Variants of a nanobody against a cyanobacterial DUF4258 protein

The target was a DUF4258 domain-containing protein from Cyanobacteriota.

Target sequence: MKTTRYFEEFASRKHPEVDREWIKPVLERPVKTEKQANNRISYWGNVEGAGGRVLRVITLEDGETVHNAYFDRNFFRRQQRGEEPK

Starting nanobody binder, numbered sequentially along the chain: EVQLVESGGGVVQPGGSLRLSCAASGFTFSEHRMYWYRQAAGIERELIASILPGGITYYVDSVKGRFTISRDNSENTMYLQMNSLRAEDTGLYYCASHGEGGVSVSADAMKYWGQGTLVTVSS

Here is the predicted structure of the unmutated complex.
């Protein structure tokens, strides 16, 4: 798994509850993807090992280099209510 | 059995255009990341473009603005529109896929490759 220096030095430490093993499945089979204004890509996916919570993974433009990963509570809450995510 | 078949290569003058096709079979095309690579003589295959199942595209700097990757999930076909071709674009063009799962853009991570289609840009 390719990662940015920011991910290794900061993002993974800010979100210690995120298991790195959860990232690849979200990148492979996301329930939603979105290209951000800065050309990074967001991926959302449910994580069985985390009670079905939604992990948001952010990669660089190449779609493989992980920059950030964290649980998106707003997305999860909207999904549970049957609403379109933000 | 997974098959990838490229077509549309040929000889073209500098500044010209070509459209490549990659016909895919043997897997659920609409759920897979798809890639174009090229190989010039004496050089390893290099990634040039990728496209996600949802249509998000990526290009390496050397082709950005000149090449357009697209896909037609109903026809199980990926395309590469190549405009403003240069001599350095000459090479074999391959489509590739991981098969089942995968996110790395390294050529070593690709499980399936087409045979390649030759593009020659010469005056």
């Amino acid at each position: 798994m390719k990662t940015t220096r920011y991910f290794e030095e900061f993002a993974s430490r800010k979100h210690p509850e995120v298991d790195r093993e959860w990232i690849k499945p979200v990148l492979e089979r996301p329930v939603k993807t979105e290209k951000q204004a800065n050309n990074r890509i967001s991926y959302w996916g449910n994580v069985e090992g985390a009670g079905g919570r939604v992990l948001r993974v952010i990669t660089l433009e190449d779609g493989e280099t992980v920059h950030n990963a964290y649980f998106d509570r707003n997305f999860f809450r909207r999904q549970q209510r049957g609403e379109e995510p933000k | 059995e997974v098959q990838l078949v490229e077509s549309g290569g040929g000889v073209v003058q500098p500044g010209g255009s070509l459209r490549l096709s990659c016909a895919a079979s043997g897997f659920t095309f609409s759920e897979h990341r798809m890639y174009w690579y090229r190989q010039a003589a004496g050089i390893e295959r290099e990634l040039i473009a990728s496209i996600l199942p949802g249509g998000i595209t990526y290009y390496v700097d050397s082709v950005k603005g000149r090449f357009t990757i697209s896909r037609d999930n109903s026809e199980n076909t990926m395309y590469l529109q190549m405009n403003s071709l240069r001599a350095e674009d000459t090479g074999l063009y391959y489509c590739a896929s991981h098969g089942e799962g995968g996110v790395s853009v390294s050529a070593d991570a690709m499980k399936y490759w087409g045979q390649g289609t030759l593009v020659t840009v010469s005056s």

All structures and binding outcomes were computed predictions, not measurements.

Mutant 1. The predicted grip of the V103T variant on the target loosened greatly. In the starting design, Val103 in the binder's CDR3 loop packed against Leu27 and Glu28 of a target helix; with threonine, no reliable binding arrangement emerged. Threonine resembles valine in shape but replaces a methyl with a hydroxyl, suggesting that this site needed a nonpolar surface. The starting sequence remained the working design.

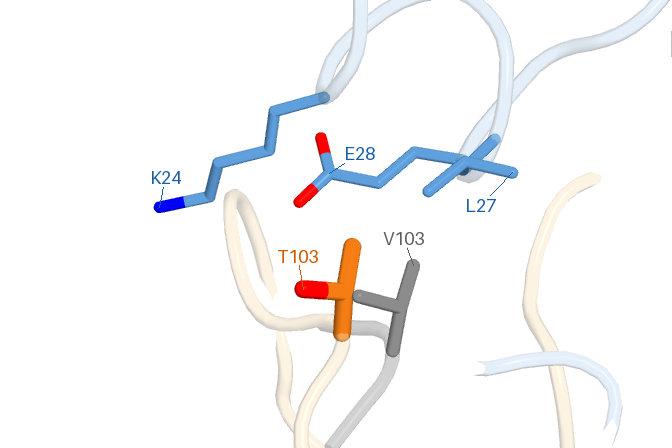
V103T near target Lys24, Leu27 and Glu28, with the old side chain gray, the new one orange and target residues blue. In every panel, a dashed line is a polar contact in that particular model; a bond that most other predictions lack is treated as absent in the text.

Mutant 2. With S104M, the binder was predicted to engage the target far less avidly. Ser104 in CDR3 had only grazed target Glu64, yet the methionine mutant could not be placed with confidence. So slight a contact did not explain the loss, although a long, nonpolar side chain may have suited this acidic neighbor poorly.

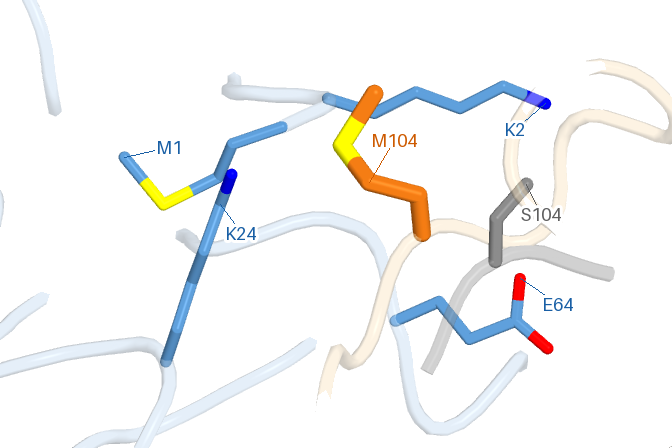
S104M with target Met1, Lys2, Lys24 and Glu64.

Mutant 3. The modelled interface after V103M was plausibly far less stable. The packing of binder Val103 against target Leu27 and Glu28 gave way to an uncertain complex. Methionine is nonpolar but longer and more flexible than valine, so shape appeared to matter here alongside hydrophobicity.

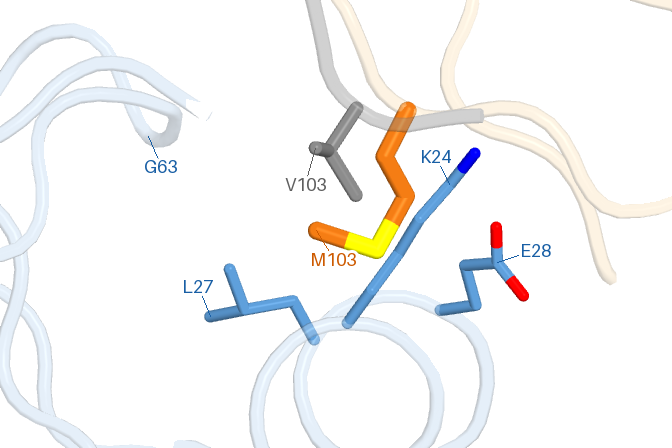
V103M laid onto the earlier design's pose, with target Lys24, Leu27, Glu28 and Gly63.

Mutant 4. Our model estimated that R33F together with S106K sharply diminished binding. Arg33 in CDR1 had hydrogen-bonded to the backbone of target Leu27 and Gly63, whereas Ser106 in CDR3 had no consistent partner. The mutant had no dependable placement. Phenylalanine cannot donate such bonds, which offered a likely explanation, but the effects of the two changes were not separated.

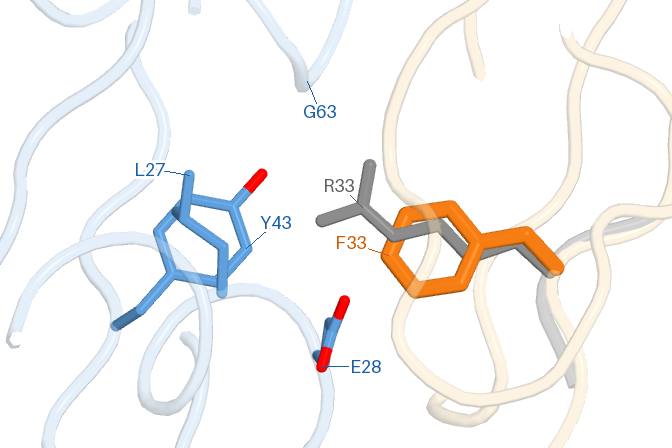
R33F laid onto the earlier design's pose, with target Leu27, Glu28, Tyr43 and Gly63.

Mutant 5. Given G102S and S104G, the binder was expected to bind the target far worse. In CDR3, the Gly102 backbone had hydrogen-bonded to target Glu28, and Ser104 had brushed target Glu64. Afterwards the binder's position was unresolved. Moving a glycine alters where a loop can bend and may have disturbed its shape, though neither change could be blamed individually.

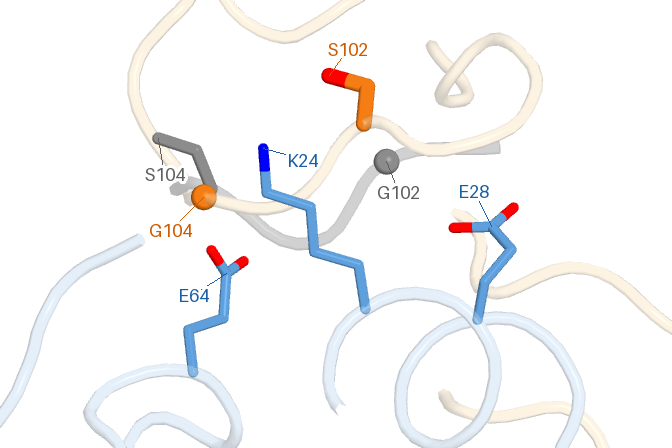
G102S and S104G with target Lys24, Glu28 and Glu64.

Mutant 6. The computed grip of the S104Y variant loosened markedly. Serine's light contact with target Glu64 was replaced by no trustworthy interface. Tyrosine retains a hydroxyl but carries it on a large ring; taken with the methionine result, this suggested that binder position 104 tolerated bulk poorly.

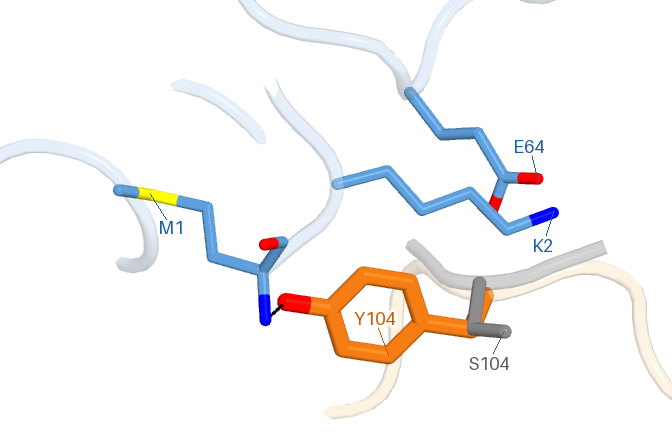
S104Y with target Met1, Lys2 and Glu64.

Mutant 7. With R33Y, the prediction was for much less avid binding. Binder Arg33 had linked the backbone of target Leu27, in a helix, to that of Gly63, in a loop, and the tyrosine mutant lacked a convincing orientation. Arginine's guanidinium group can donate hydrogen bonds in several directions, a role that neither aromatic replacement seemed able to fill.

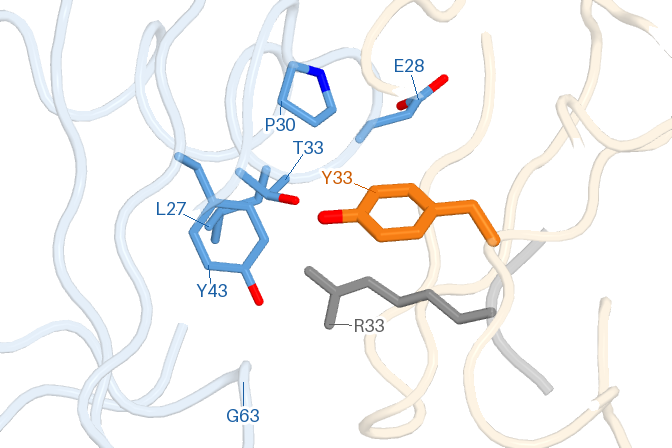
R33Y with target Leu27, Glu28, Pro30, Thr33, Tyr43 and Gly63.

Mutant 8. The modelled interface after V105L was plausibly far more stable. Val105 in CDR3 had packed against target Glu64 and hydrogen-bonded to it through the binder backbone. Leucine kept both interactions and also reached target Asp62, while binder Val103 lost its packing against target Glu28. The longer side chain probably covered more of this acidic loop, whose carbon atoms still offer a packing surface. This mutant became the working design.

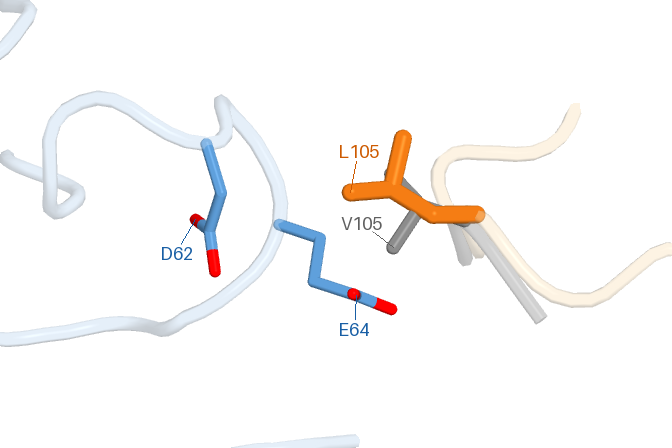
V105L with target Asp62 and Glu64.

Mutant 9. Our model estimated that G54E diminished binding. Gly54 in CDR2 had scarcely reached Thr33 on a target strand. Glutamate packed against that threonine and hydrogen-bonded to it, and binder Arg33 gained a hydrogen bond to target Tyr43. These added contacts did not explain the decline; the cost of partly removing a charge from water may have outweighed them. The change was not kept.

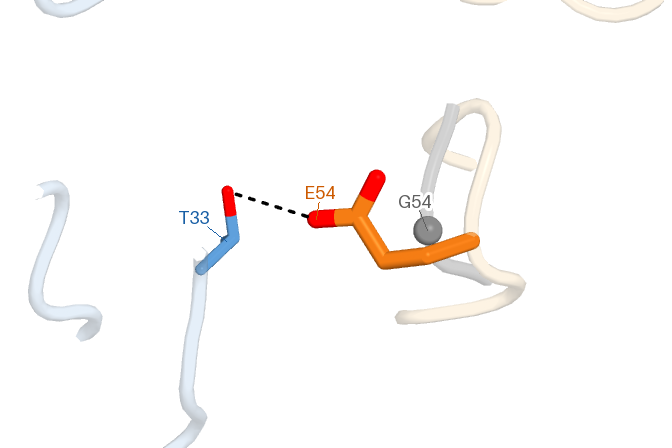
G54E with target Thr33.

Mutant 10. Given I56S, the binder was expected to bind much worse. Ile56 in CDR2 had lain across the target strand residues Thr33, Glu34, Lys35 and Ile41, and with serine no credible complex was obtained. A small, polar side chain presumably could not replace this broad hydrophobic contact.

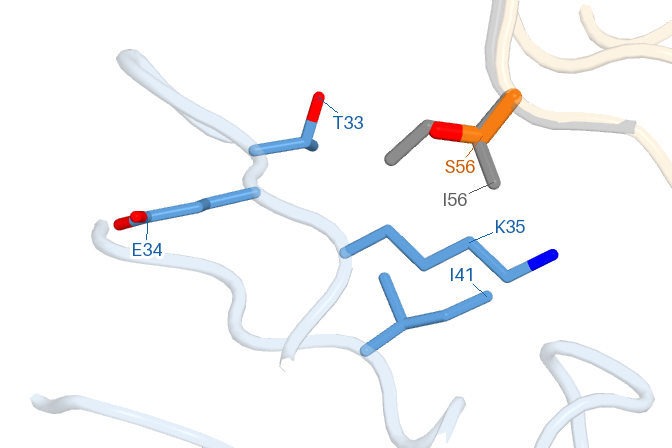
I56S laid onto the earlier design's pose, with target Thr33, Glu34, Lys35 and Ile41.

Mutant 11. The predicted grip of the T57P variant loosened. Threonine and proline at this CDR2 position both made only marginal contact with target Lys35, leaving the result unexplained by contacts. Proline restricts the backbone and removes its amide hydrogen, which may have strained the segment carrying binder Ile56 and Tyr58.

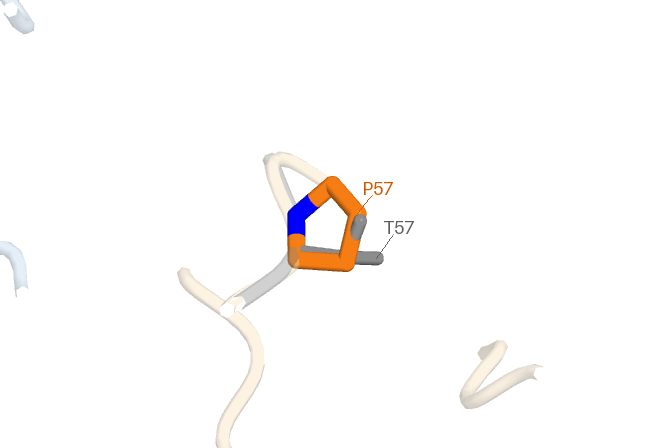
T57P, with no target residue close enough to be drawn.

Mutant 12. With E31N, the binder was predicted to bind less avidly. Glu31 in CDR1 had lightly touched target Glu28, while asparagine made no persistent contact. The loss of negative charge near target Arg29 was a possible cause, although the contacts at this stage did not establish it.

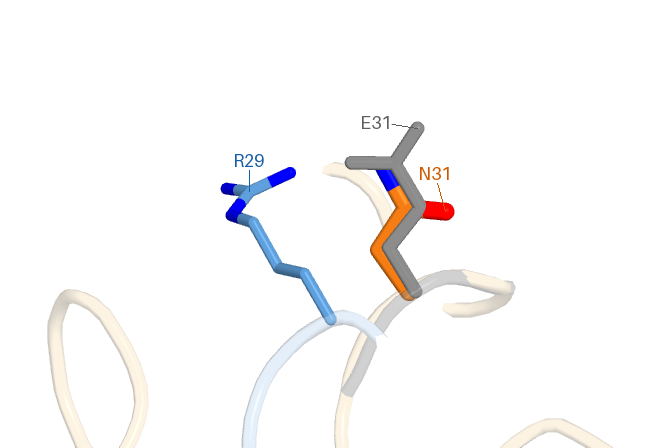
E31N with target Arg29.

Mutant 13. The computed interface after H32N and G54E was plausibly more stable. Binder Glu54 again replaced glycine's faint contact with packing and a hydrogen bond to target Thr33. Neither histidine nor asparagine at CDR1 position 32 touched the target consistently. Because G54E alone had been unfavorable, H32N appeared to make the difference in this background, though its contacts did not show how. Both changes joined V105L in the working design.

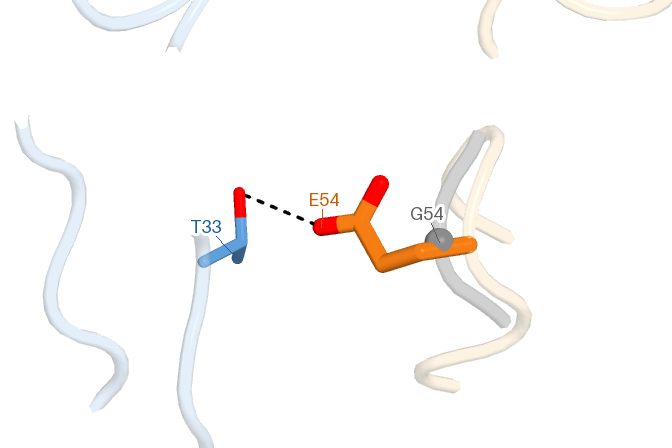
G54E in the double mutant, with target Thr33.

Mutant 14. Our model estimated that L105D greatly diminished binding. Binder Leu105 had rested against target Asp62 and Glu64, with a backbone hydrogen bond to the latter; the aspartate mutant could not be positioned reliably. Aspartate offered less packing surface and was probably repelled by these acidic residues.

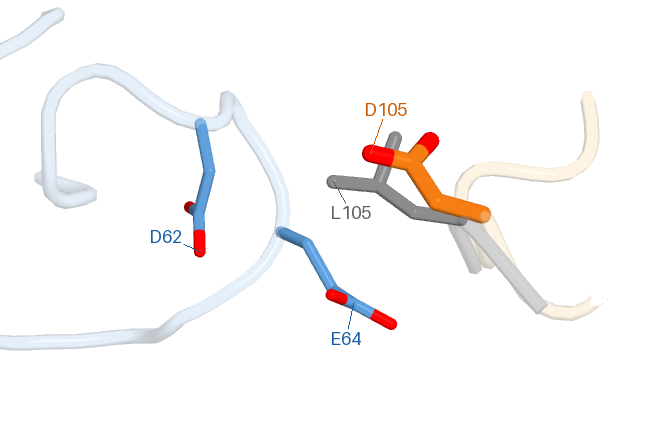
L105D laid onto the earlier design's pose, with target Asp62 and Glu64.

Mutant 15. Given V103A, the binder was expected to bind far worse. Val103 in the working design still packed against target Leu27, and shortening it left the binding geometry uncertain. Smaller, longer and more polar replacements had all been unfavorable, suggesting a close fit for valine's compact, branched hydrocarbon.

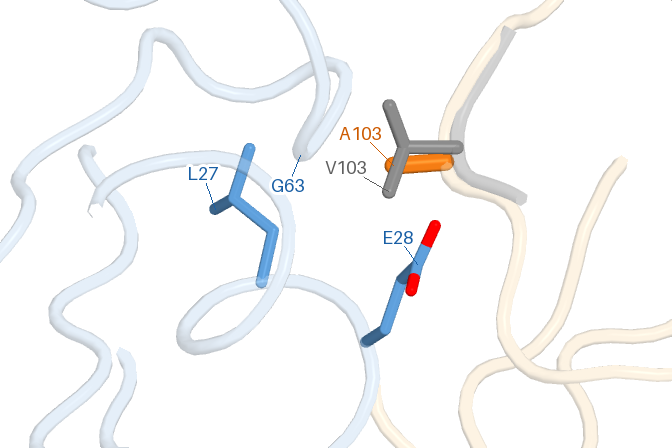
V103A with target Leu27, Glu28 and Gly63.

Mutant 16. The modelled grip of the G102N variant loosened sharply. Like glycine, binder Asn102 hydrogen-bonded through its backbone to target Glu28, and it also packed against target Pro30, but the interface rearranged. Binder Arg33 exchanged its bonds to the target backbone at Leu27 and Gly63 for bonding at Asp62, and binder Ile56 lost target Ile41. Binder Leu105 gained packing against target Lys24, while binder Glu100 approached the like-charged target Glu28. A side chain at position 102 seemed incompatible with the earlier fit.

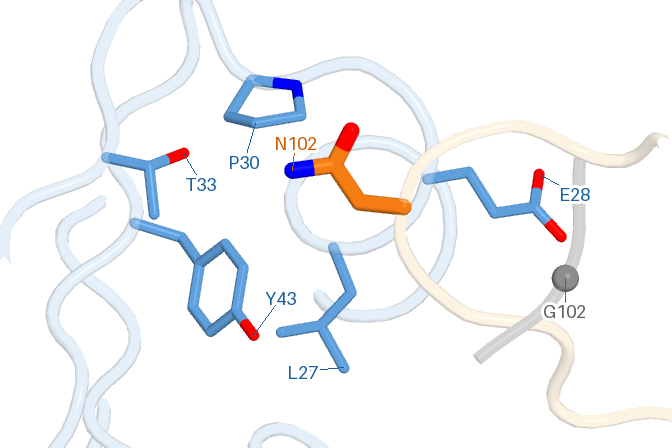
G102N with the old binder laid onto the new pose, showing target Leu27, Glu28, Pro30, Thr33 and Tyr43.

Mutant 17. With E54Q, the binder was predicted to bind more avidly. Glutamine kept the packing against target Thr33 but lost the hydrogen bond, while binder Asn32 gained a hydrogen bond to target Arg29. A neutral amide may have been less costly to bury than a carboxylate, consistent with the result for G54E alone, and the new CDR1 bond may also have helped. The change entered the working design.

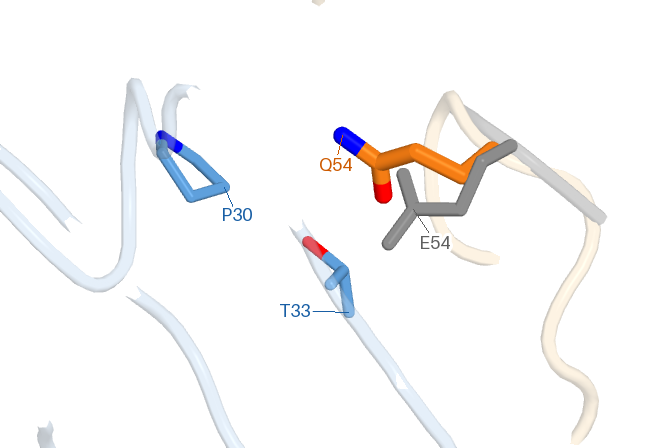
E54Q with target Pro30 and Thr33.

Mutant 18. The predicted interface after Y58K and L105K was plausibly far less stable. Tyr58 in CDR2 had packed against target Glu61 and Asp62, and binder Leu105 against target Asp62 and Glu64. With both replaced, no well-defined complex emerged. Positive charge apparently did not compensate for lost aromatic and aliphatic packing on this acidic loop, although each change's share was unknown. Neither was kept.

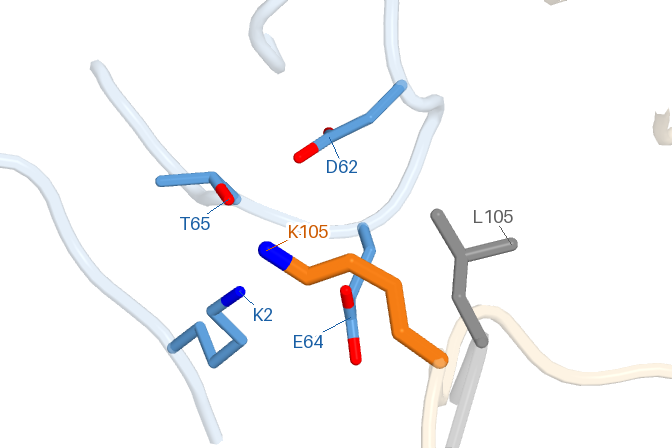
L105K laid onto the earlier design's pose, with target Lys2, Asp62, Glu64 and Thr65.

The best design overall was mutant 17, which differed from the start by H32N, G54Q and V105L. It was predicted to bind far better than the starting design, and its interface was modelled with confidence.

Final sequence: EVQLVESGGGVVQPGGSLRLSCAASGFTFSENRMYWYRQAAGIERELIASILPQGITYYVDSVKGRFTISRDNSENTMYLQMNSLRAEDTGLYYCASHGEGGVSLSADAMKYWGQGTLVTVSS

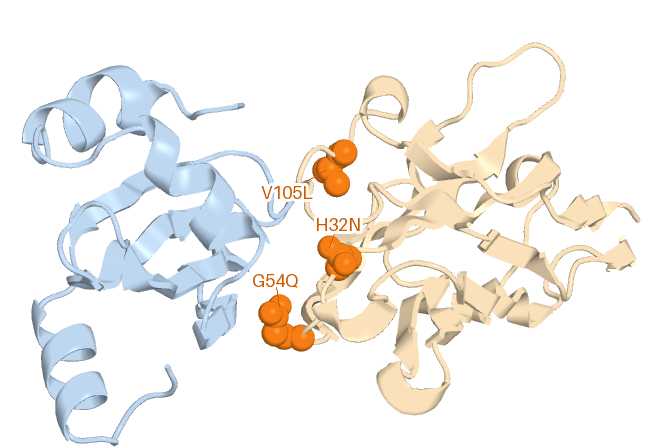
The whole final complex, with the target pale blue, the binder pale orange and side chains that differ from the start as orange spheres.

The predictions favored a binder that packed closely against the target's helix, strands and acidic loop. At the helix, they preferred compact, nonpolar Val103 against target Leu27, next to a Gly102 whose backbone bonded to target Glu28. Binder Arg33 tied helix and loop together through the backbone of target Leu27 and Gly63. On the strands, hydrophobic Ile56 covered target Thr33 through Lys35 and Ile41, while neutral Gln54 was preferred to glutamate against target Thr33. Binder Leu52, which was never varied, packed against target Ile41 and Tyr43. Along the target's acidic loop, aromatic Tyr58 of the binder met Glu61 and Asp62, and leucine was the best residue tried at binder position 105, against Asp62 and Glu64.

Polar contacts completed the final model. Binder Glu31 and Glu100 formed salt bridges with target Arg29, which also hydrogen-bonded to binder Asn32 and the Glu31 backbone, and the binder's small Ser104 hydrogen-bonded to target Glu64.

On the binder, the predictions disfavored aromatic residues at 33, serine at 56, proline at 57, asparagine at 31 or 102, bulk at 104, negative charge at 105 and every replacement tried at 103. Paired lysines at 58 and 105 also fared poorly, suggesting that even the acidic part of this target was better served by well-fitted, uncharged side chains than by opposite charge alone.